Client: What is the target, and where does the binder sit?

Consultant: It is an acylphosphatase from Pseudovibrio. The binder, a nanobody, is modelled against a helix and the neighbouring strands.

Client: Here is the target sequence: MKTSHFSISGLVQGVGYRAWLHRKAELLGVSGWCKNREDGSVEVVVTGEQEKVDALLMAVQKGPSGASVKSVSLLEKVPDEVGPFRVEY

And the starting nanobody, numbered sequentially rather than by an antibody scheme: EVQLVESGGGVVQPGGSLRLSCAASGFTFSDYLMSWVRQAPGKGPEWVSSISGGPGLTYYADSVKGRFTISRDNSKNTLYLQMNSLRPEDTALYYCAREWLRGFIYSDKSSQGTLVTVSS

Predicted structure:
Amino acid sequence: MKTSHFSISGLVQGVGYRAWLHRKAELLGVSGWCKNREDGSVEVVVTGEQEKVDALLMAVQKGPSGASVKSVSLLEKVPDEVGPFRVEY
Amino acid sequence: EVQLVESGGGVVQPGGSLRLSCAASGFTFSDYLMSWVRQAPGKGPEWVSSISGGPGLTYYADSVKGRFTISRDNSKNTLYLQMNSLRPEDTALYYCAREWLRGFIYSDKSSQGTLVTVSS
Repeated sequence: MKTSHFSISGLVQGVGYRAWLHRKAELLGVSGWCKNREDGSVEVVVTGEQEKVDALLMAVQKGPSGASVKSVSLLEKVPDEVGPFRVEY
Repeated sequence: EVQLVESGGGVVQPGGSLRLSCAASGFTFSDYLMSWVRQAPGKGPEWVSSISGGPGLTYYADSVKGRFTISRDNSKNTLYLQMNSLRPEDTALYYCAREWLRGFIYSDKSSQGTLVTVSS
């Protein structure tokens, strides 16, 4: 099991990013959450099998067609998440 | 104290080969997807390749697919990039990174990278 905590910057709010990410996380079978931050970024925590977490990390570089990802930054280590992936507000 | 130390760069003619290494310390290497990123003079950072921490799934930018091979040795905490059929456009400063960071804003302790120059 691997947990990753990261921030996605760019044109990533108001473009369906979190809904897209929620769907990707469900398809991959990973736990965690995402939420919009006040600085315009999307913060994400994901827990799952290492290959699935790594696949999500590669997918978030692109995002949905309306998004423009400028950076993905690793954040501090956090505890493992359990249960369905969720969008936080 | 995460440290990543790149080596293996140099000057090579078009069509030549180089093998880059990245020695990692200060974290559990096998837990992380690892990436090579390059920055050519006057350009922004460009993602080159990534390798998963698990069964070794690999990912490549279209510009290097078929020419570059990423690998890792988890017992030696070392990441590699074998670069074959080098072209002048591959000239750049090459960095390794934990995880992939689009735009390459490195938040961990980083090295200076290793310079690759491809010229006739």

Consultant: The structures are computed, so read every effect on binding as a prediction, not a measurement. Initially, binder L33, W47, S50 and Y59 surround target M58, while binder R102 pairs backbones with target V72.

Client: Is the variant with P55G and F104N an upgrade or a downgrade?

Consultant: A predicted upgrade, and it becomes the working design. Position 55 still only grazes target E51. N104 brushes target V72 and S73, where phenylalanine made no lasting contact, and binder R102 loses its packing against target Q61. These contacts explain little; glycine may let its loop settle better, but either edit could be responsible.

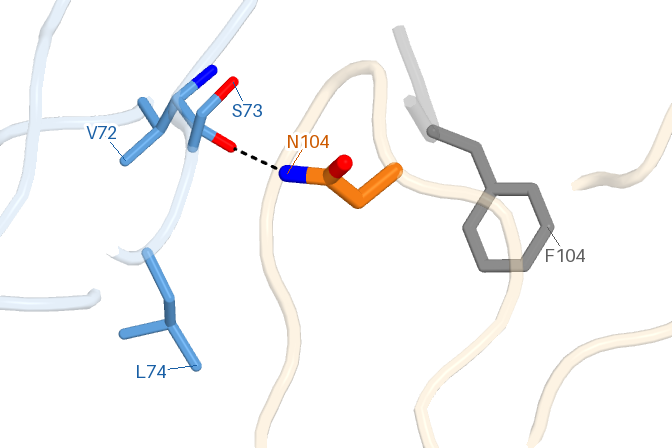
F104N beside target V72, S73 and L74, with the old side chain gray, the new one orange and target residues blue. Each close-up shows one of several predicted models, with close polar atoms joined by dashes; the text counts only contacts that most of the models share.

Client: Following S52Y and R102W, how does the binder compare with the working design?

Consultant: It is predicted to bind far worse, with no reliable pose. S52 hydrogen-bonds to target E51 and rests against D54, while R102 engages target Q61, K70 and V72. Large rings may not fit in one or both places.

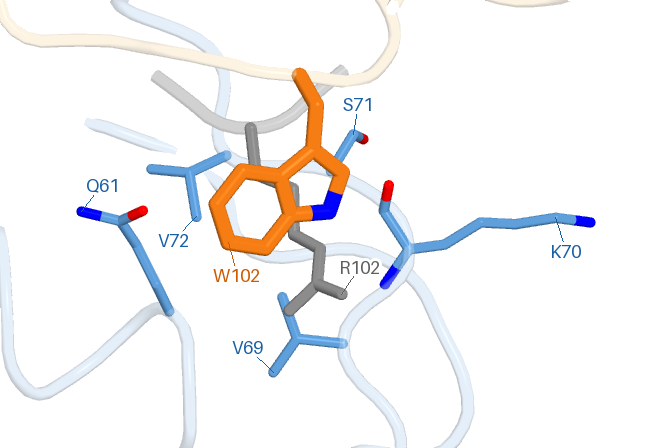
R102W with target Q61, K70 and V72.

Client: True or false: L57Y changes binding very little.

Consultant: False; predicted binding improves, and the edit is kept. Leucine touches only target A55. Tyrosine also lies against target E51 and K52 and hydrogen-bonds to K52. Its broad ring and hydroxyl apparently suit this charged stretch of helix, outweighing the lost contact between binder W47 and target M58.

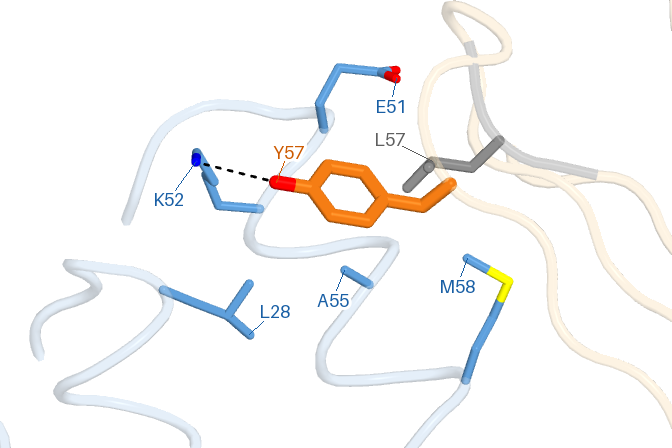
L57Y with target E51, K52 and A55.

Client: Does D31R make a tighter or a looser binder?

Consultant: Neither; modelled affinity is about the same, so D31 stays. Both side chains merely skim target K2 and Q50, which probably explains why reversing the charge matters little.

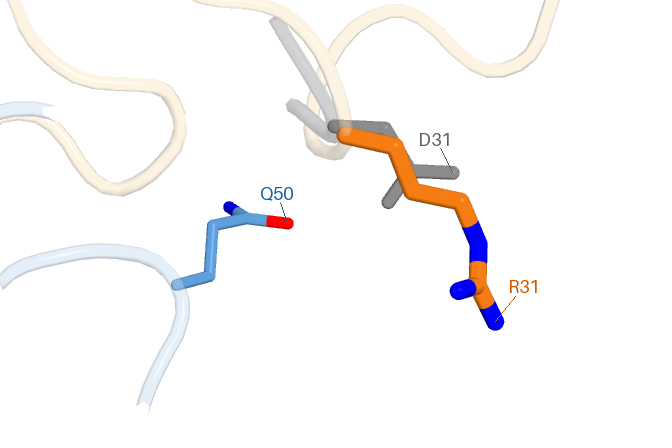
D31R near target Q50.

Client: What happens when the binder carries L33K, W100Y and L101F?

Consultant: Predicted binding deteriorates sharply, and no convincing pose emerges. L33 sits against target D54 and M58, L101 against target V72 and L74, and W100 hardly reaches target Q61. Burying a charge beside methionine or crowding the strand could each be costly.

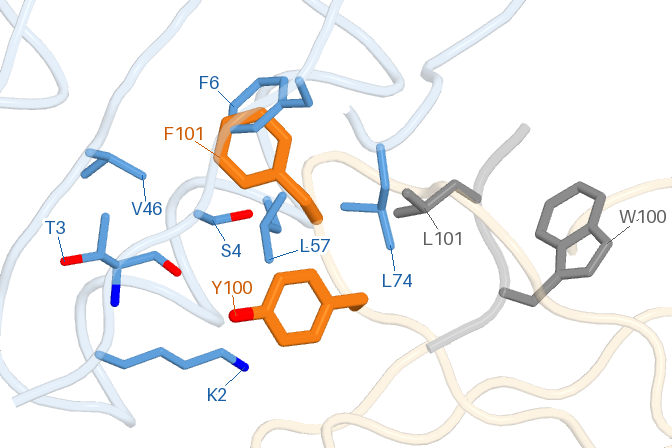
L101F and W100Y laid onto the earlier design's pose, near target F6, L57 and L74.

Client: Is combining D31R, L33D and R102K an upgrade or a downgrade?

Consultant: A large predicted downgrade, with no dependable placement. D31R alone is neutral, so suspicion falls on the other two. Aspartate at 33 would face the like charge of target D54, and lysine may not reproduce arginine's hydrogen bonding to target Q61.

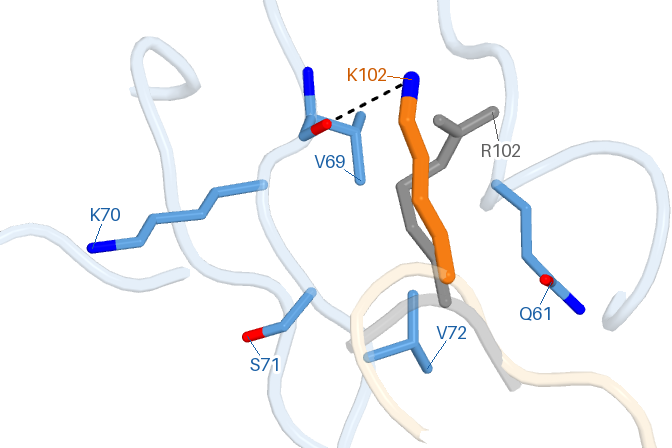
R102K with target Q61, V69, K70 and V72.

Client: How does the binder compare after L33R and Y57F?

Consultant: It is expected to bind far worse, and its pose is uncertain. Phenylalanine lacks the hydroxyl for bonding to target K52, and arginine brings bulk and charge beside target M58. Three different charges at binder position 33 now accompany steep losses, though never as lone edits.

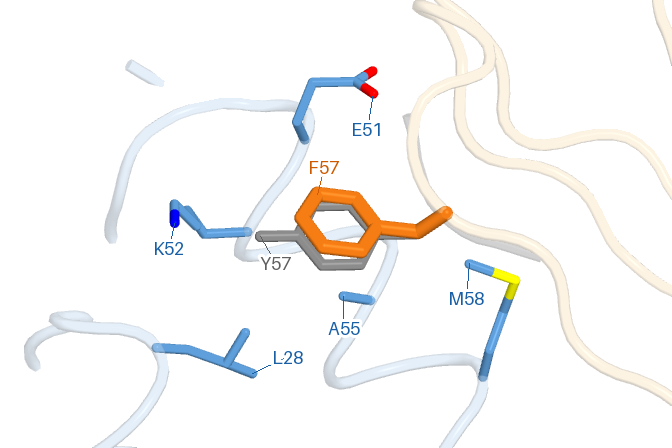
Y57F laid onto the earlier design's pose, with target E51, K52 and A55.

Client: True or false: S52N makes little difference.

Consultant: False; computed binding falls steeply, leaving no trustworthy pose. Serine fits against target D54 while hydrogen-bonding to E51. Asparagine is also polar, so the likely problem is its larger size or different bonding geometry.

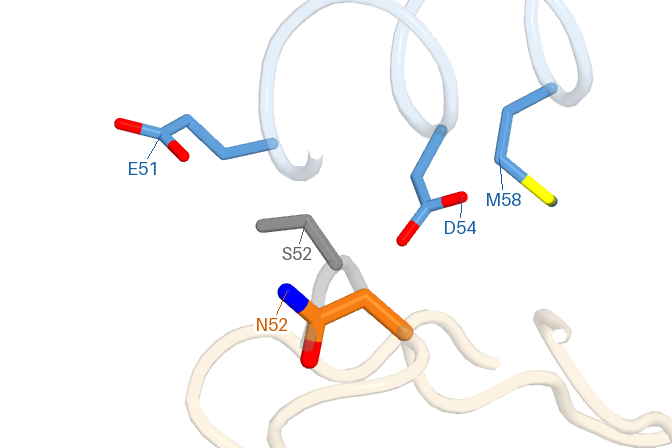
S52N with target E51, D54 and M58.

Client: Is the variant with G53N and E99D tighter or looser?

Consultant: Looser, by prediction. The backbone of G53 hydrogen-bonds to target E51 and D54, whereas asparagine only brushes target Q50 and E51. Aspartate at 99, presumably too short, loses the salt bridge to target K2. Nearby contacts shift too, so the blame cannot be assigned.

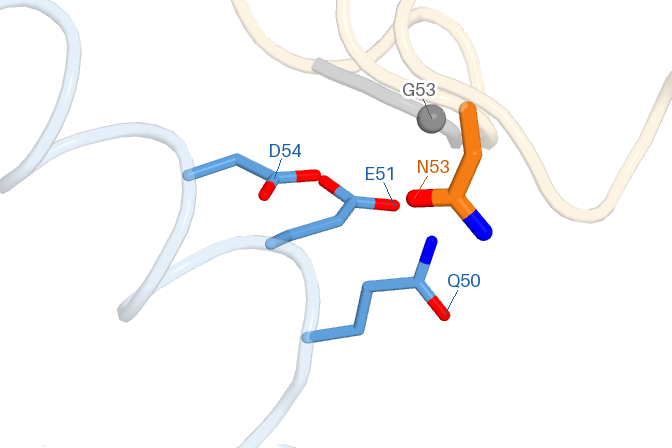
G53N with target Q50, E51 and D54.

Client: What happens with G53K, G54S and G103S?

Consultant: Binding is predicted to deteriorate greatly, with no settled pose. Binder G53 and G54 both offer backbone hydrogen bonds to target E51, while G103 scarcely meets target K70 and S71. Added side chains may distort the turn, even though lysine's charge complements this acidic patch.

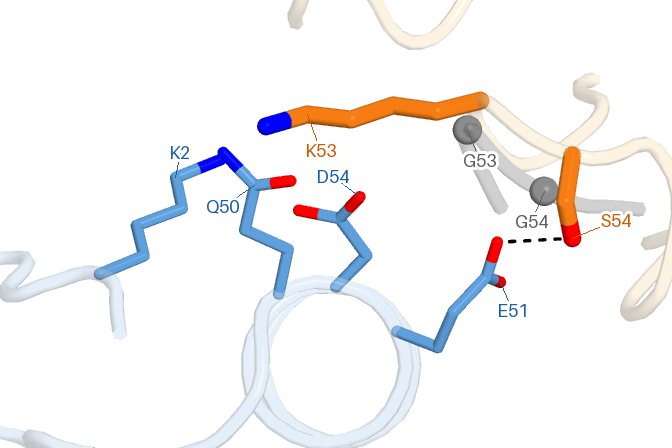
G53K and G54S with target Q50, E51 and D54.

Client: Y57D with L101V: upgrade or downgrade?

Consultant: A major downgrade in the model, which cannot place the binder reliably. Aspartate removes the ring lying along the helix and puts negative charge near target E51. Valine may fall short of target V72 and L74, which leucine reaches.

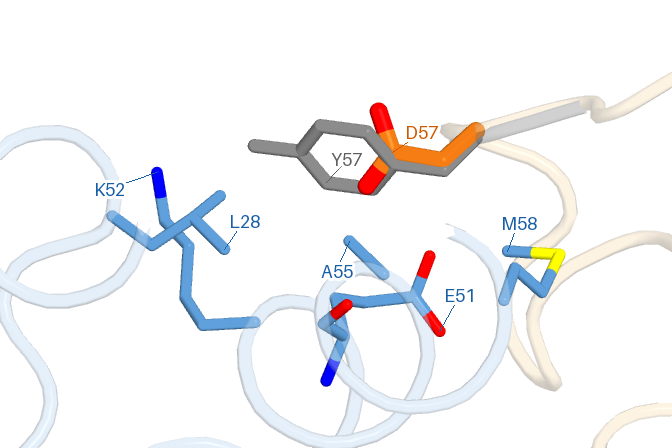
Y57D laid onto the earlier design's pose, with target E51, K52 and A55.

Client: Following S30G, L33I and D108Y, how does the binder compare?

Consultant: It is predicted to bind better, and all three edits join the working design. Isoleucine keeps the contacts with target D54 and M58 and adds target L57, which binder L101 now also reaches, although binder G53 loses its bond to target E51. Position 30 retains its backbone bond to target Q50, and 108 makes no stable contact either way. Fuller hydrophobic packing is a plausible cause, but L33I is not tested alone.

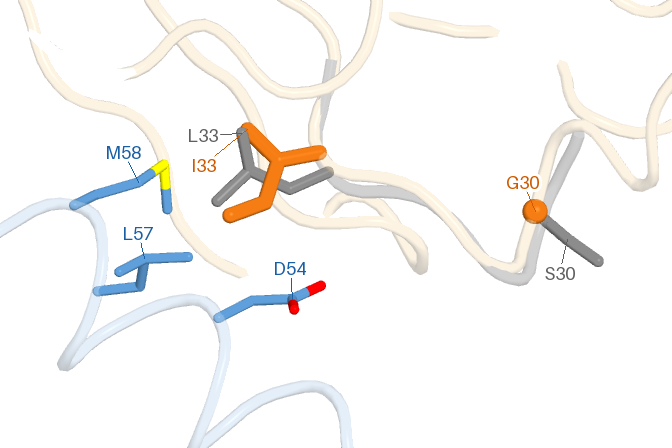
L33I and S30G with target D54, L57 and M58.

Client: True or false: G53T, G56F and Y106F together change little.

Consultant: False; predicted binding deteriorates markedly. T53 adds hydrogen bonds to target E51 and D54, F56 leans on target E51, and 106 stays out of contact. However, binder G30 and G55 lose their backbone bonds to the target, and binder I33 loses target L57. The new contacts may come at the expense of the overall fit.

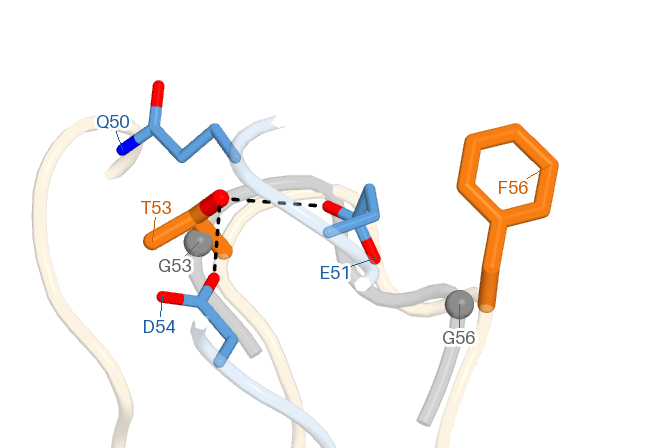
G53T and G56F with target Q50, E51 and D54.

Client: Do G56R and Y57W give a tighter or a looser binder?

Consultant: Much looser, by prediction. R56 keeps the backbone bond to target E51, packs against it and gains a salt bridge to target E49. Tryptophan, though, loses tyrosine's contact with target L28 and hydrogen bond to target K52. That loss, or the loss of glycine's flexibility, may outweigh the new charge pair.

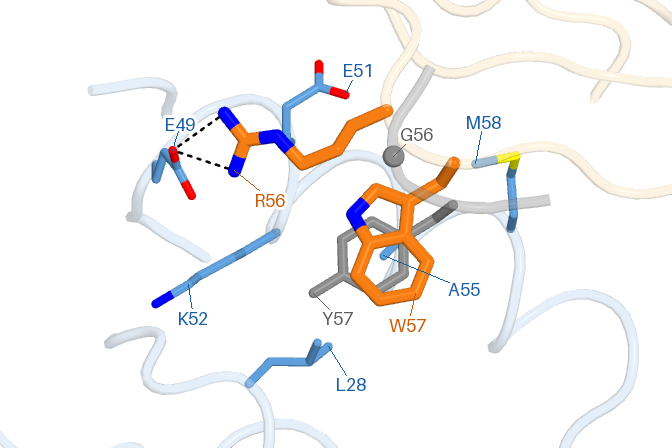
Y57W and G56R with target L28, E49, E51 and K52.

Client: What happens to binding with G30S?

Consultant: It is expected to stay level, and G30 remains. Either residue bonds to target Q50 through its backbone. This suggests the earlier gain comes from L33I, D108Y or both.

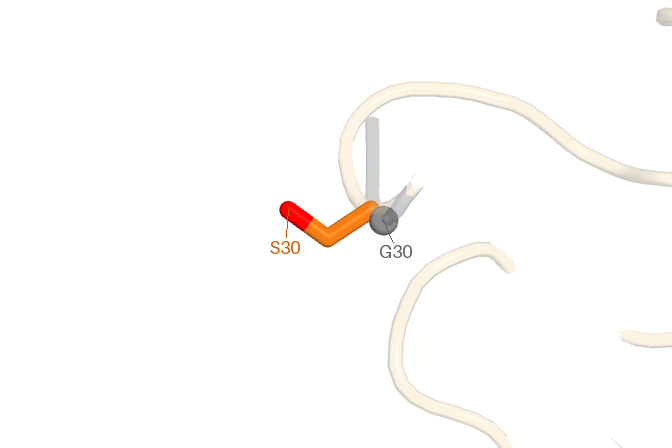
G30S, with no target residue close enough to draw.

Client: Is G55S an upgrade or a downgrade?

Consultant: Neither; a predicted sideways move, so G55 stays. Serine gives up the backbone bond to target E51, but binder G53 gains one, perhaps compensating.

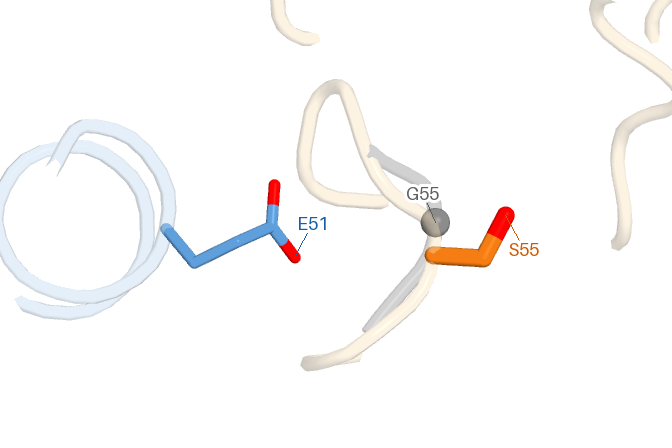
G55S beside target E51.

Client: How does the binder compare after S52T and R102G?

Consultant: It is predicted to bind far worse. Threonine preserves serine's contacts. Glycine keeps a backbone bond to target Q61 but loses the packing along target V69, K70 and S71 and the backbone pairing with V72. Binder Y59 and L101 also lose target A59 and L57, respectively. Removing arginine seems the likelier cause, though threonine may contribute.

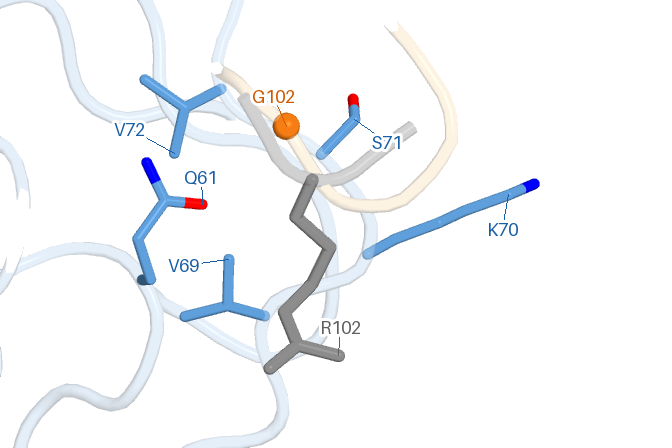
R102G with target Q61, V69, K70, S71 and V72.

Client: Which design ranks highest overall?

Consultant: The one carrying S30G, L33I, P55G, L57Y, F104N and D108Y. It is predicted to bind far better than the start, with moderate confidence in its interface. Its sequence is: EVQLVESGGGVVQPGGSLRLSCAASGFTFGDYIMSWVRQAPGKGPEWVSSISGGGGYTYYADSVKGRFTISRDNSKNTLYLQMNSLRPEDTALYYCAREWLRGNIYSYKSSQGTLVTVSS

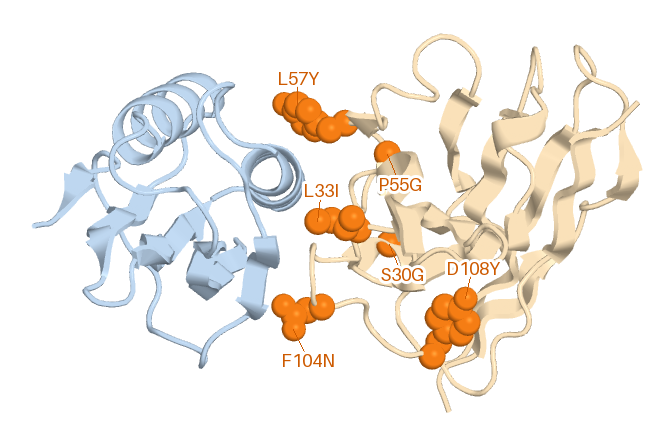
The final complex, with the target pale blue, the binder pale orange and side chains that differ from the start as orange spheres.

Client: What does this target want from a binder?

Consultant: Along the helix, the predictions favor a small serine at binder position 52 and a glycine-rich turn at 53 to 56, whose backbone bonds to target E51 and D54. Tyrosine suits binder position 57, combining packing with a hydrogen bond to target K52. Around target L57 and M58 they favor hydrophobic packing from binder I33, Y59 and L101. Binder R102 links target Q61 to the strand at V72.

Binder positions 30, 31 and 55 tolerate the single edits tried. Avoid asparagine at 52 and, on the less certain evidence of combined edits, charge at 33, added bulk at 53, 54 or 56, and replacing Y57 or R102. The predictions favor added contacts that leave this close fit largely intact.